The target is the SMP-30/Gluconolaconase/LRE-like region domain protein of Bordetella holmesii, possibly a single domain of it: MDTFDPRLRRMVASHALERLCTGAQWSEGPVWMEEDDSLLWSDIPNNRMLRWSSLDGMTVWRSNVEFTNGHTRDRNGDLLHCSHGRRAIVRTPLSTAGVLADTADQIVVDRYMGRRLNSPNDVVVDAVGRIWFSDPDLLPVISTKSM

The starting design is a 64-residue minibinder: MWRLEALSPLLSSLFKDAEKTGTRRFDVELEDEDGEEEEVTVFVVNGFALIMAREGDSALYKIR

The two are predicted to dock like this:
Amino acid sequence: MDTFDPRLRRMVASHALERLCTGAQWSEGPVWMEEDDSLLWSDIPNNRMLRWSSLDGMTVWRSNVEFTNGHTRDRNGDLLHCSHGRRAIVRTPLSTAGVLADTADQIVVDRYMGRRLNSPNDVVVDAVGRIWFSDPDLLPVISTKSM
Amino acid sequence: MWRLEALSPLLSSLFKDAEKTGTRRFDVELEDEDGEEEEVTVFVVNGFALIMAREGDSALYKIR
Repeated sequence: MDTFDPRLRRMVASHALERLCTGAQWSEGPVWMEEDDSLLWSDIPNNRMLRWSSLDGMTVWRSNVEFTNGHTRDRNGDLLHCSHGRRAIVRTPLSTAGVLADTADQIVVDRYMGRRLNSPNDVVVDAVGRIWFSDPDLLPVISTKSM
Repeated sequence: MWRLEALSPLLSSLFKDAEKTGTRRFDVELEDEDGEEEEVTVFVVNGFALIMAREGDSALYKIR
């Protein structure tokens, strides 16, 4: 059995890992928030999104998010989420400062080729604003025009 | 616990790829402290690694 010594690792590796936080049960969908230099991600079984920044450490960014998975930023600066609870790609409007706006979340995509989405996992937005997402129970899809 | 030594060379390779393409997801098999292999998911974004084991042990790391 090899014994791990993190001090030696930091002295030797060209890339060392510094653990910043723990406590999430199942983490997916990290997205960088340029406005305040923070990272958001989903803690899926606990139905919440977490936030980490060097100033605040780990905090709960939002609760009761309807079991989001993958996240990205759209070209207008809003968040897009893969929502298992809504079976959809959902947009969360943000202010120019990157914080939650007073506008409710919006369903952006909930169907593909006449069928309801099931459990979308990943979402990205391309250079011309098209939304691309995966849903393991459907074929990979090419999304609609940007919002 | 995972052997971070086995992870560091992997992260160096993933880090080079992430510099070219932004956020990347990798599913890798790592040996735990008892020598058993377990699949973990690693997301690399902006110098951070979010590491998730299938047994629900996840943590956020800064890549230095």

At the site, the binder's fourth strand pairs with the target strand running from Leu17 to Cys21. The binder's sheet covers a hydrophobic patch formed by target Leu20, Pro30, Trp32, Leu39, Trp41 and Trp52, and reaches the target loop around Trp26. All structures and binding effects described here are computed, not measured.

## Trial 1: Lys62

The binder receives arginine in place of Lys62, which hydrogen-bonds backbone to backbone with target Glu18 and rests on Leu20. The substitution is predicted to stabilize the complex and becomes the baseline. Arginine keeps those contacts and adds a salt bridge to Glu18, probably because its broad guanidinium group reaches the carboxylate more readily. The pose shifts, and binder Arg25 loses its salt bridge to target Glu28.

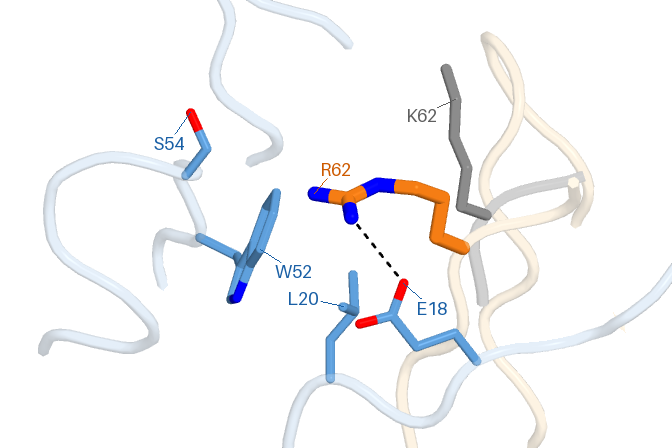
Arginine (new, orange) in place of Lys62 (old, gray), with target Glu18, Leu20, Trp52 and Ser54 in blue. Dashes in these pictures mark polar contacts in a single prediction; the description keeps to bonds found in a majority of the models.

## Trial 2: Leu60

Phenylalanine goes in place of binder Leu60, which pairs with the backbone of target Leu20 and Cys21 and nestles among Leu39, Trp41 and Trp52. The result is a large predicted loss. No reliable pose emerges, though a rigid ring may simply fit this pocket poorly.

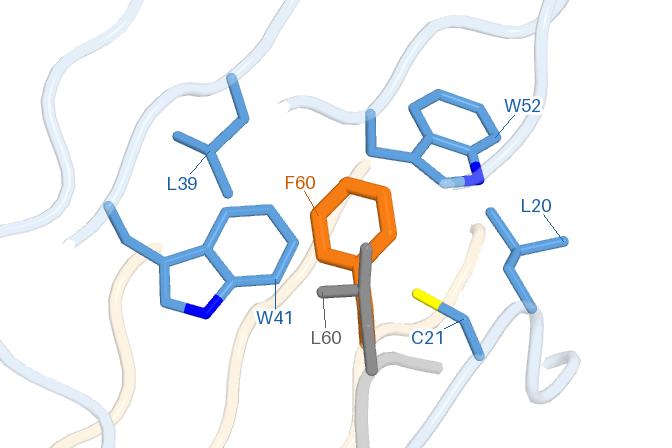
Phenylalanine in place of Leu60, with target Leu20, Cys21, Leu39, Trp41 and Trp52.

## Trial 3: Leu11, Lys16, Leu60

The binder takes aspartate in place of Leu11, which touches target Leu17, arginine in place of Lys16, which has no stable partner, and proline in place of the pocket residue Leu60. The modelled interface deteriorates sharply. Neither Asp11 nor Arg16 holds the target, and Pro60 loses Leu39, Trp52 and the backbone bond to Cys21. Proline lacks an amide hydrogen, so broken strand pairing is a likely contributor.

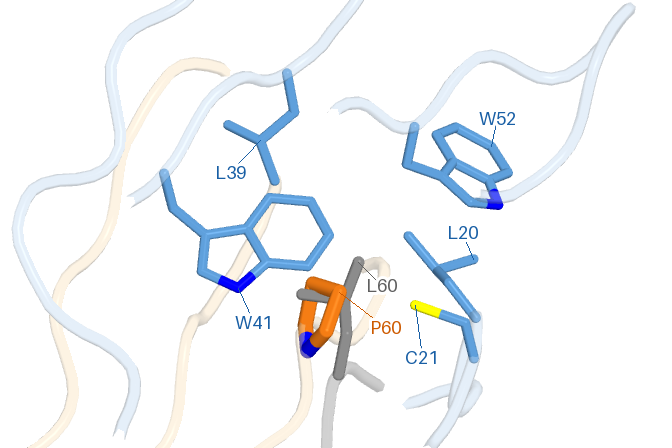
Proline in place of Leu60, with target Leu20, Cys21, Leu39, Trp41 and Trp52.

## Trial 4: Leu60

Tryptophan is tried in place of Leu60, in the binder's contact with the target's hydrophobic pocket. It is predicted to destabilize the complex greatly. The backbone bonds survive, but the side chain trades target Leu20 and Trp52 for Pro30, and the binder's helix leaves Leu17. The indole appears too large to fit without displacing the binder.

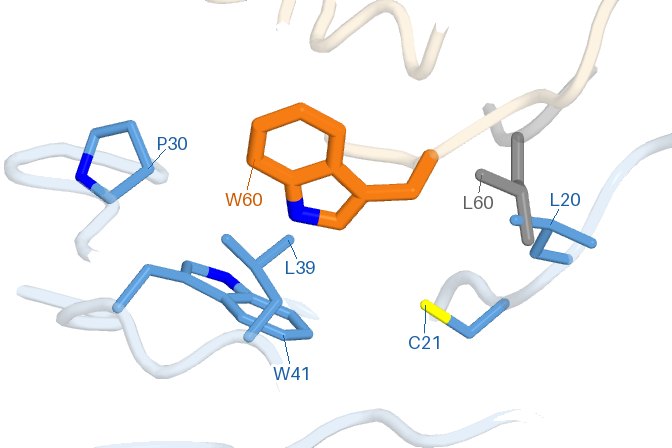
Tryptophan in place of Leu60, the old binder laid onto the new pose, with target Leu20, Pro30, Leu39 and Trp41.

## Trial 5: Phe15, Leu60, Arg62

This trial puts leucine in place of binder Phe15, which has no lasting target contact, phenylalanine in place of Leu60 in the pocket, and isoleucine in place of Arg62, the partner of target Glu18. A large predicted loss follows. Phe60 misses target Leu20 and Trp52, and Ile62 cannot form the salt bridge. Phenylalanine fared similarly alone, so it may be explanation enough.

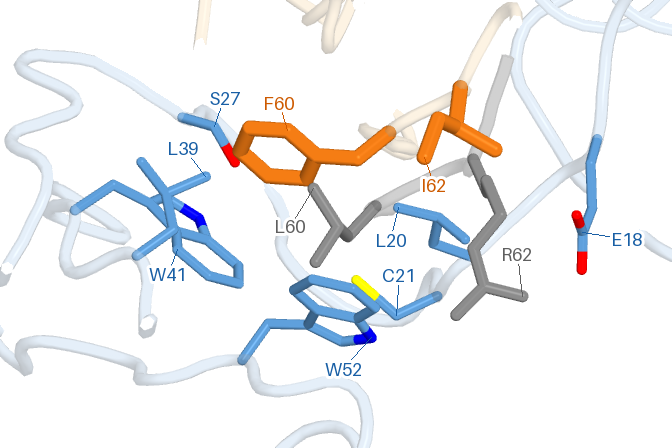
Phenylalanine in place of Leu60 and isoleucine in place of Arg62, with target Glu18, Leu20, Trp41 and Trp52.

## Trial 6: Phe43, Phe48, Arg64

Tyrosine goes in place of binder Phe43, which lies on target Glu28 and Pro30. Proline goes in place of Phe48, which covers target Leu20, Trp32 and Trp52, and tryptophan in place of Arg64, which pairs with target Ala16 and Glu18. The modelled interface deteriorates badly. Tyr43 moves to target Trp32 and Leu39, Pro48 makes no lasting contact, and Trp64 keeps only the backbone bond to Ala16. Trading an aromatic contact for a strand-disrupting proline is a plausible cause, though it is not isolated.

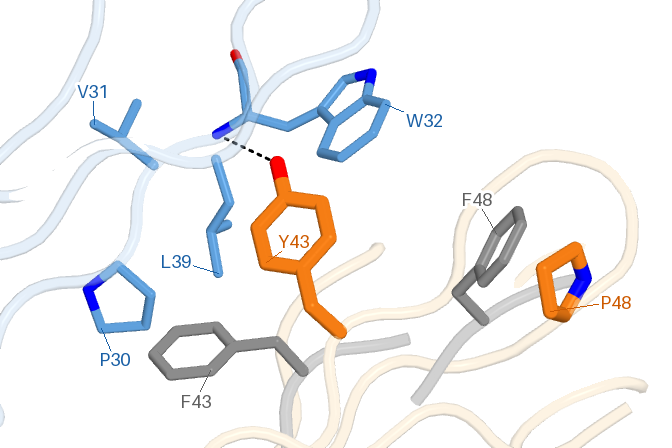
Tyrosine in place of Phe43 and proline in place of Phe48, the old binder laid onto the new pose, with target Pro30, Trp32 and Leu39.

## Trial 7: Met1, Leu4, Asn46

The binder gets glutamine in place of Met1, which grazes target Arg19 and Thr22, tryptophan in place of Leu4, which touches Leu17, and tyrosine in place of Asn46, which touches Trp32. Together they are predicted to destabilize the complex. Gln1 has no partner, Tyr46 stays on target Trp32, and Trp4 moves to target Arg10, perhaps a poorer match than Leu17.

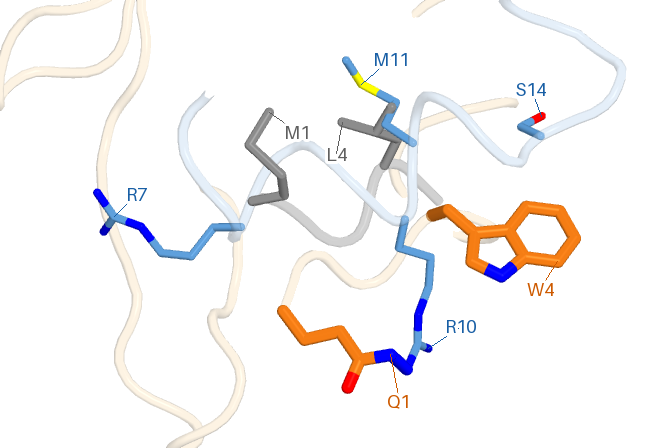
Tryptophan in place of Leu4 and glutamine in place of Met1, the old binder laid onto the new pose, with target Arg7, Arg10 and Met11.

## Trial 8: Leu11, Arg54, Leu60

The binder receives alanine in place of Leu11, against target Leu17, leucine in place of Arg54, which brushes Trp26, and alanine in place of Leu60 in the pocket. The outcome is a predicted loss. Ala11 and Leu54 make no stable contact, and Ala60 retains only its backbone bonds. A methyl group probably leaves the pocket underfilled.

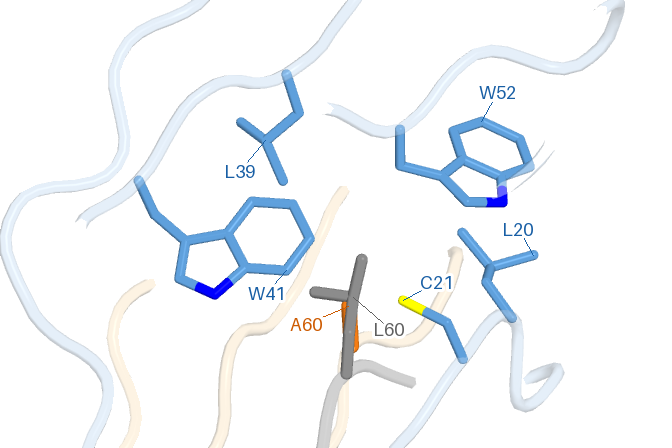
Alanine in place of Leu60, with target Leu20, Cys21, Leu39, Trp41 and Trp52.

## Trial 9: Arg25, Leu60, Arg62

Isoleucine is introduced in place of binder Arg25, now only grazing target Glu28, with alanine in place of the pocket's Leu60 and tyrosine in place of Arg62, beside target Glu18. The predicted loss is large. Without a dependable pose, contacts cannot explain it, although removing pocket packing and a salt bridge together could.

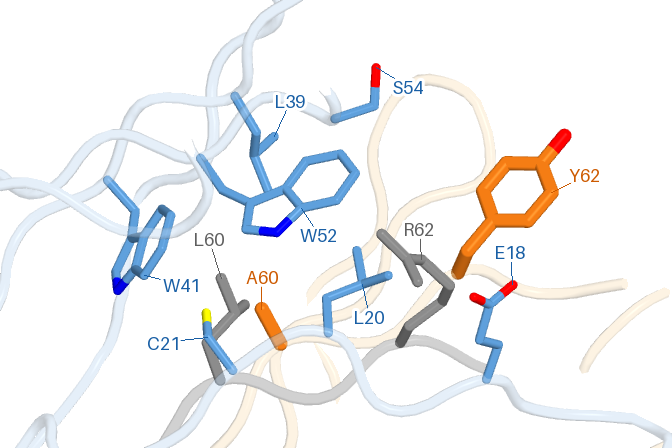
Alanine in place of Leu60 and tyrosine in place of Arg62, with target Glu18, Leu20, Trp41 and Trp52.

## Trial 10: Ser8, Met52, Tyr61

The binder takes valine in place of Ser8, which skims target Ala13 and His15, serine in place of Met52, which lies along target Trp26 to Glu28, and tryptophan in place of Tyr61, which covers target Leu17 to Arg19. The modelled interface improves, and all three enter the baseline. Val8 packs against target His15 and Leu17, Ser52 hydrogen-bonds to the Ser27 backbone, and Trp61 keeps tyrosine's partners. Binder Arg25 also regains target Glu28. Both nonpolar packing and polar pairing may help, but their shares are unresolved.

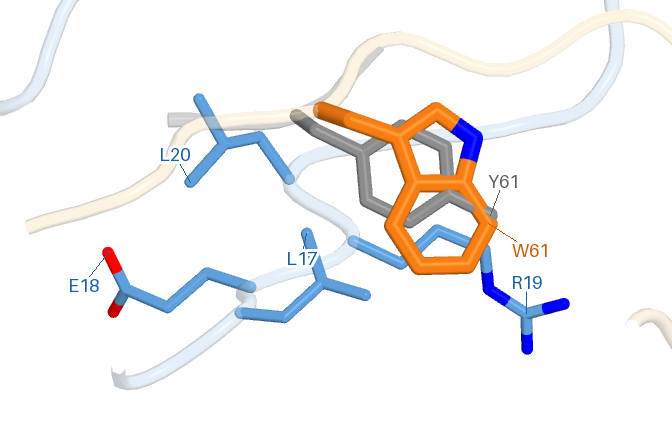
Tryptophan in place of Tyr61, with target Leu17, Glu18, Arg19 and Leu20.

## Trial 11: Arg25, Leu60, Arg62

Methionine goes in place of binder Arg25 and lysine in place of Arg62, the salt-bridge partners of target Glu28 and Glu18, with isoleucine in place of Leu60 in the pocket. The set is predicted to destabilize the complex severely. Both salt bridges vanish, and Ile60 misses target Trp52, perhaps because it branches closer to the backbone. The reversal at position 62 likely contributes, given trial 1.

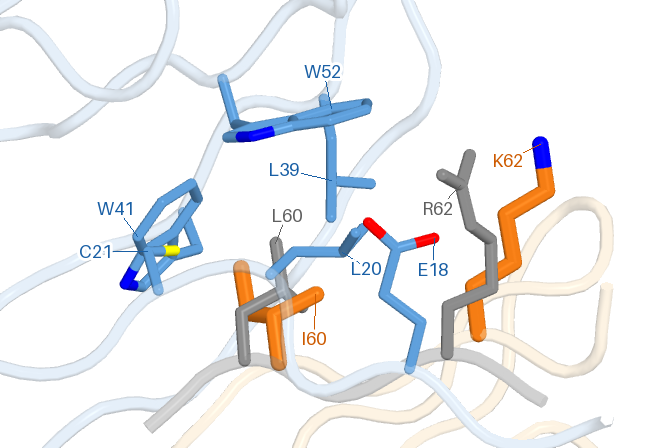
Isoleucine in place of Leu60 and lysine in place of Arg62, with target Glu18, Leu20, Trp41 and Trp52.

## Trial 12: Leu11, Phe43, Arg64

The binder carries histidine in place of Leu11, now just brushing target Leu17, histidine in place of Phe43, on Glu28 and Pro30, and aspartate in place of Arg64, which pairs with Glu18. The modelled interface deteriorates. His43 adds a hydrogen bond to target Glu28, but His11 is unengaged and binder Val8 leaves target Leu17. Asp64 loses the salt bridge and may repel Glu18.

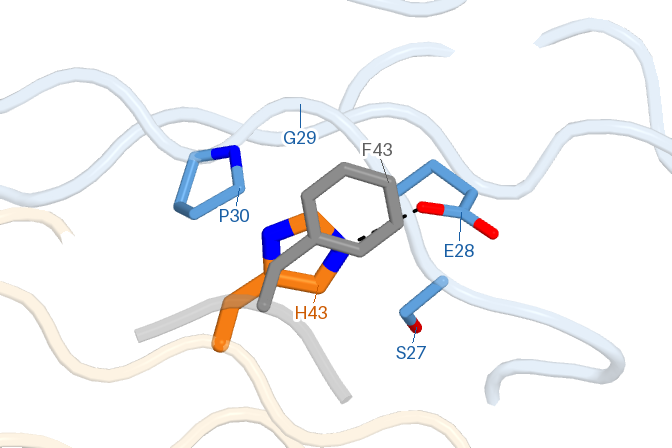
Histidine in place of Phe43, with target Ser27, Glu28, Gly29 and Pro30.

## Trial 13: Phe43, Leu50, Trp61

Here the binder has serine in place of Phe43, on target Glu28 and Pro30, isoleucine in place of Leu50, on Ser27, Pro30 and Trp41, and tyrosine in place of Trp61, on Leu17 to Arg19. This brings a predicted loss. Ile50 and Tyr61 keep the same partners, whereas Ser43 retains only Pro30. Reduced nonpolar coverage is a possible cause.

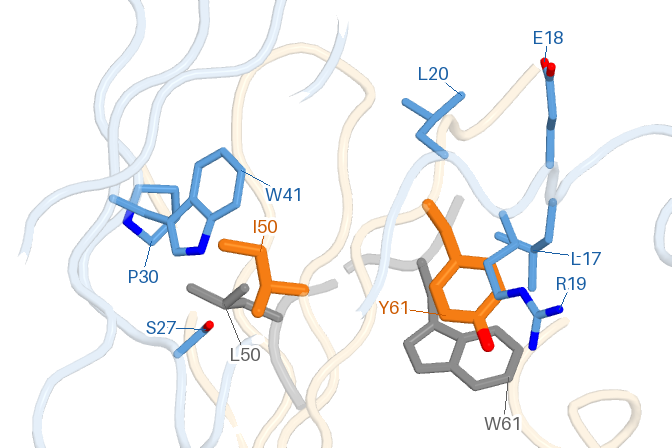
Tyrosine in place of Trp61 and isoleucine in place of Leu50, with target Leu17, Arg19, Pro30 and Trp41.

## Trial 14: Ser58

Arginine is tried in place of binder Ser58, which hydrogen-bonds with target Thr22, Ala24 and Ser27. It is predicted to destabilize the complex. The pose shifts, and Arg58 keeps Thr22 but exchanges Ala24 and Ser27 for Gln25. The long side chain probably cannot sit so close to this loop.

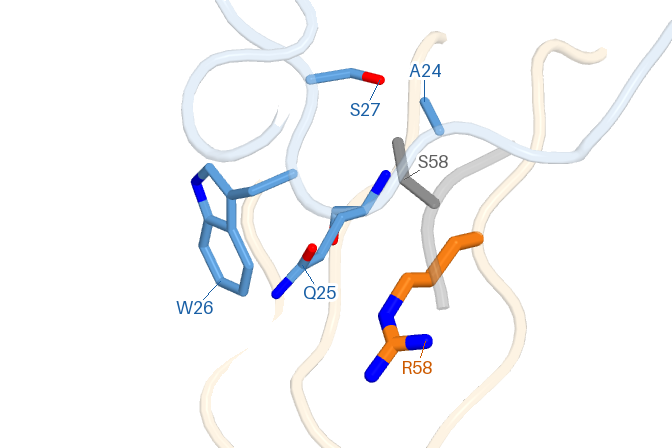
Arginine in place of Ser58, with target Ala24, Gln25, Trp26 and Ser27.

## Trial 15: Arg64

Asparagine goes in place of binder Arg64, which pairs with the backbone of target Ala16 and forms a salt bridge with Glu18. Predicted stability is essentially unchanged, and the baseline stays. Asn64 keeps the backbone bond and hydrogen-bonds to Glu18, suggesting that the terminal charge is dispensable.

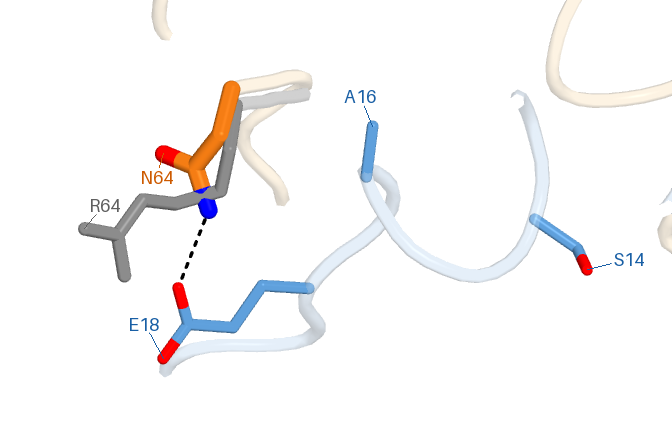
Asparagine in place of Arg64, with target Ser14, Ala16 and Glu18.

## Trial 16: Asp57

The binder receives asparagine in place of Asp57, which hydrogen-bonds to target Thr22. The modelled interface holds level, and aspartate is retained. Asn57 gives up that bond and only skims target Ala24 and Gln25, so the bond seems to contribute little.

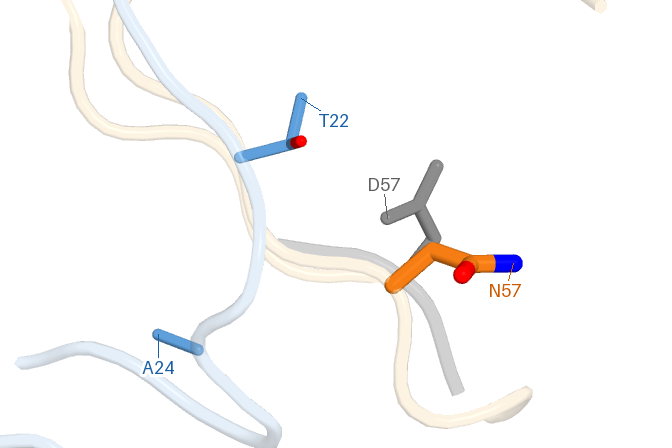
Asparagine in place of Asp57, with target Thr22 and Ala24.

## Trial 17: Val8, Val45, Leu60

The binder takes alanine in place of Val8, on target His15 and Leu17, threonine in place of Val45, on Pro30 and Leu39, and methionine in place of Leu60 in the pocket. A predicted loss results. Ala8 loses contact, Thr45 brings a hydroxyl to the same nonpolar partners, and Met60 misses target Leu39. Each could weaken hydrophobic packing.

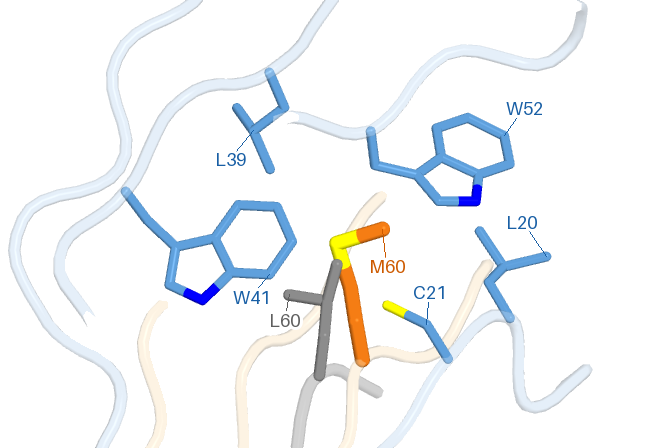
Methionine in place of Leu60, with target Leu20, Cys21, Leu39, Trp41 and Trp52.

## Trial 18: Leu7, Asp57, Ser58

Valine goes in place of binder Leu7, which touches target Leu17, proline in place of Asp57, bonded to Thr22, and alanine in place of Ser58, bonded to Thr22, Ala24 and Ser27. The combination is predicted to stabilize the complex and becomes the baseline. Val7 loses contact, Pro57 only grazes the target loop, and Ala58 keeps just Ala24, while binder Leu11 and Phe15 settle onto target Leu17. The local contacts do not explain the gain. Helix repacking or a backbone stiffened by proline might.

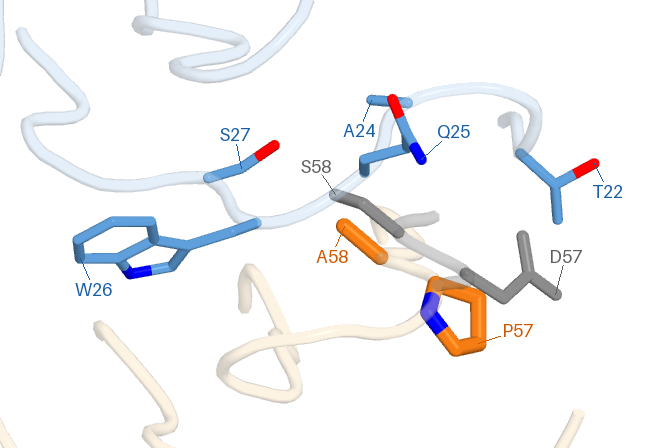
Alanine in place of Ser58 and proline in place of Asp57, with target Thr22, Ala24, Gln25, Trp26 and Ser27.

## The resulting design

The best design overall combines the substitutions of trials 1, 10 and 18: MWRLEAVVPLLSSLFKDAEKTGTRRFDVELEDEDGEEEEVTVFVVNGFALISAREGPAALWRIR

Its interface is modelled with confidence and shows a large predicted gain over the start.

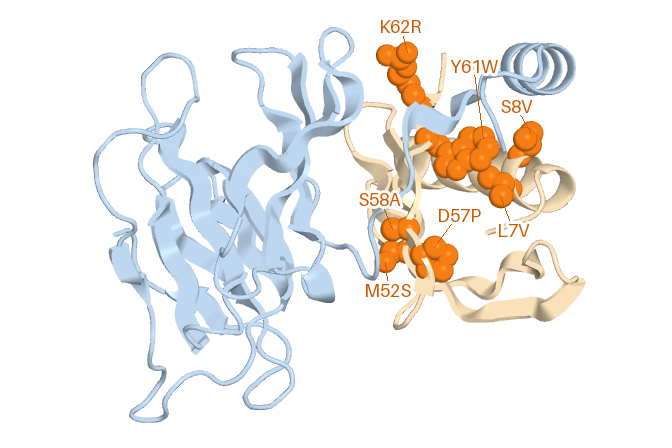
The whole final complex, with the target pale blue, the binder pale orange and side chains that differ from the start as orange spheres.

## What the target asks of a binder

The predictions favor a binder strand that pairs with the target backbone from Ala16 to Cys21, with leucine at binder position 60 filling the pocket of target Leu20, Leu39, Trp41 and Trp52. Aromatic residues there bring large predicted losses on their own. Proline, alanine, isoleucine and methionine also accompany losses, though only in combinations. Arginine is preferred to lysine at binder position 62, opposite target Glu18.

Around this core, the favored designs keep binder Phe43, Val45, Phe48 and Leu50 over the hydrophobic patch, and Arg25 near target Glu28. They surround target Leu17 with nonpolar binder side chains, including Val8, Leu11, Phe15 and Trp61. Beside the target loop, they have small residues at binder positions 52 and 58, while positions 57 and 64 tolerate some change. The predictions argue against a bulky residue at 58, proline at 48 or 60, and giving up nonpolar coverage of the patch.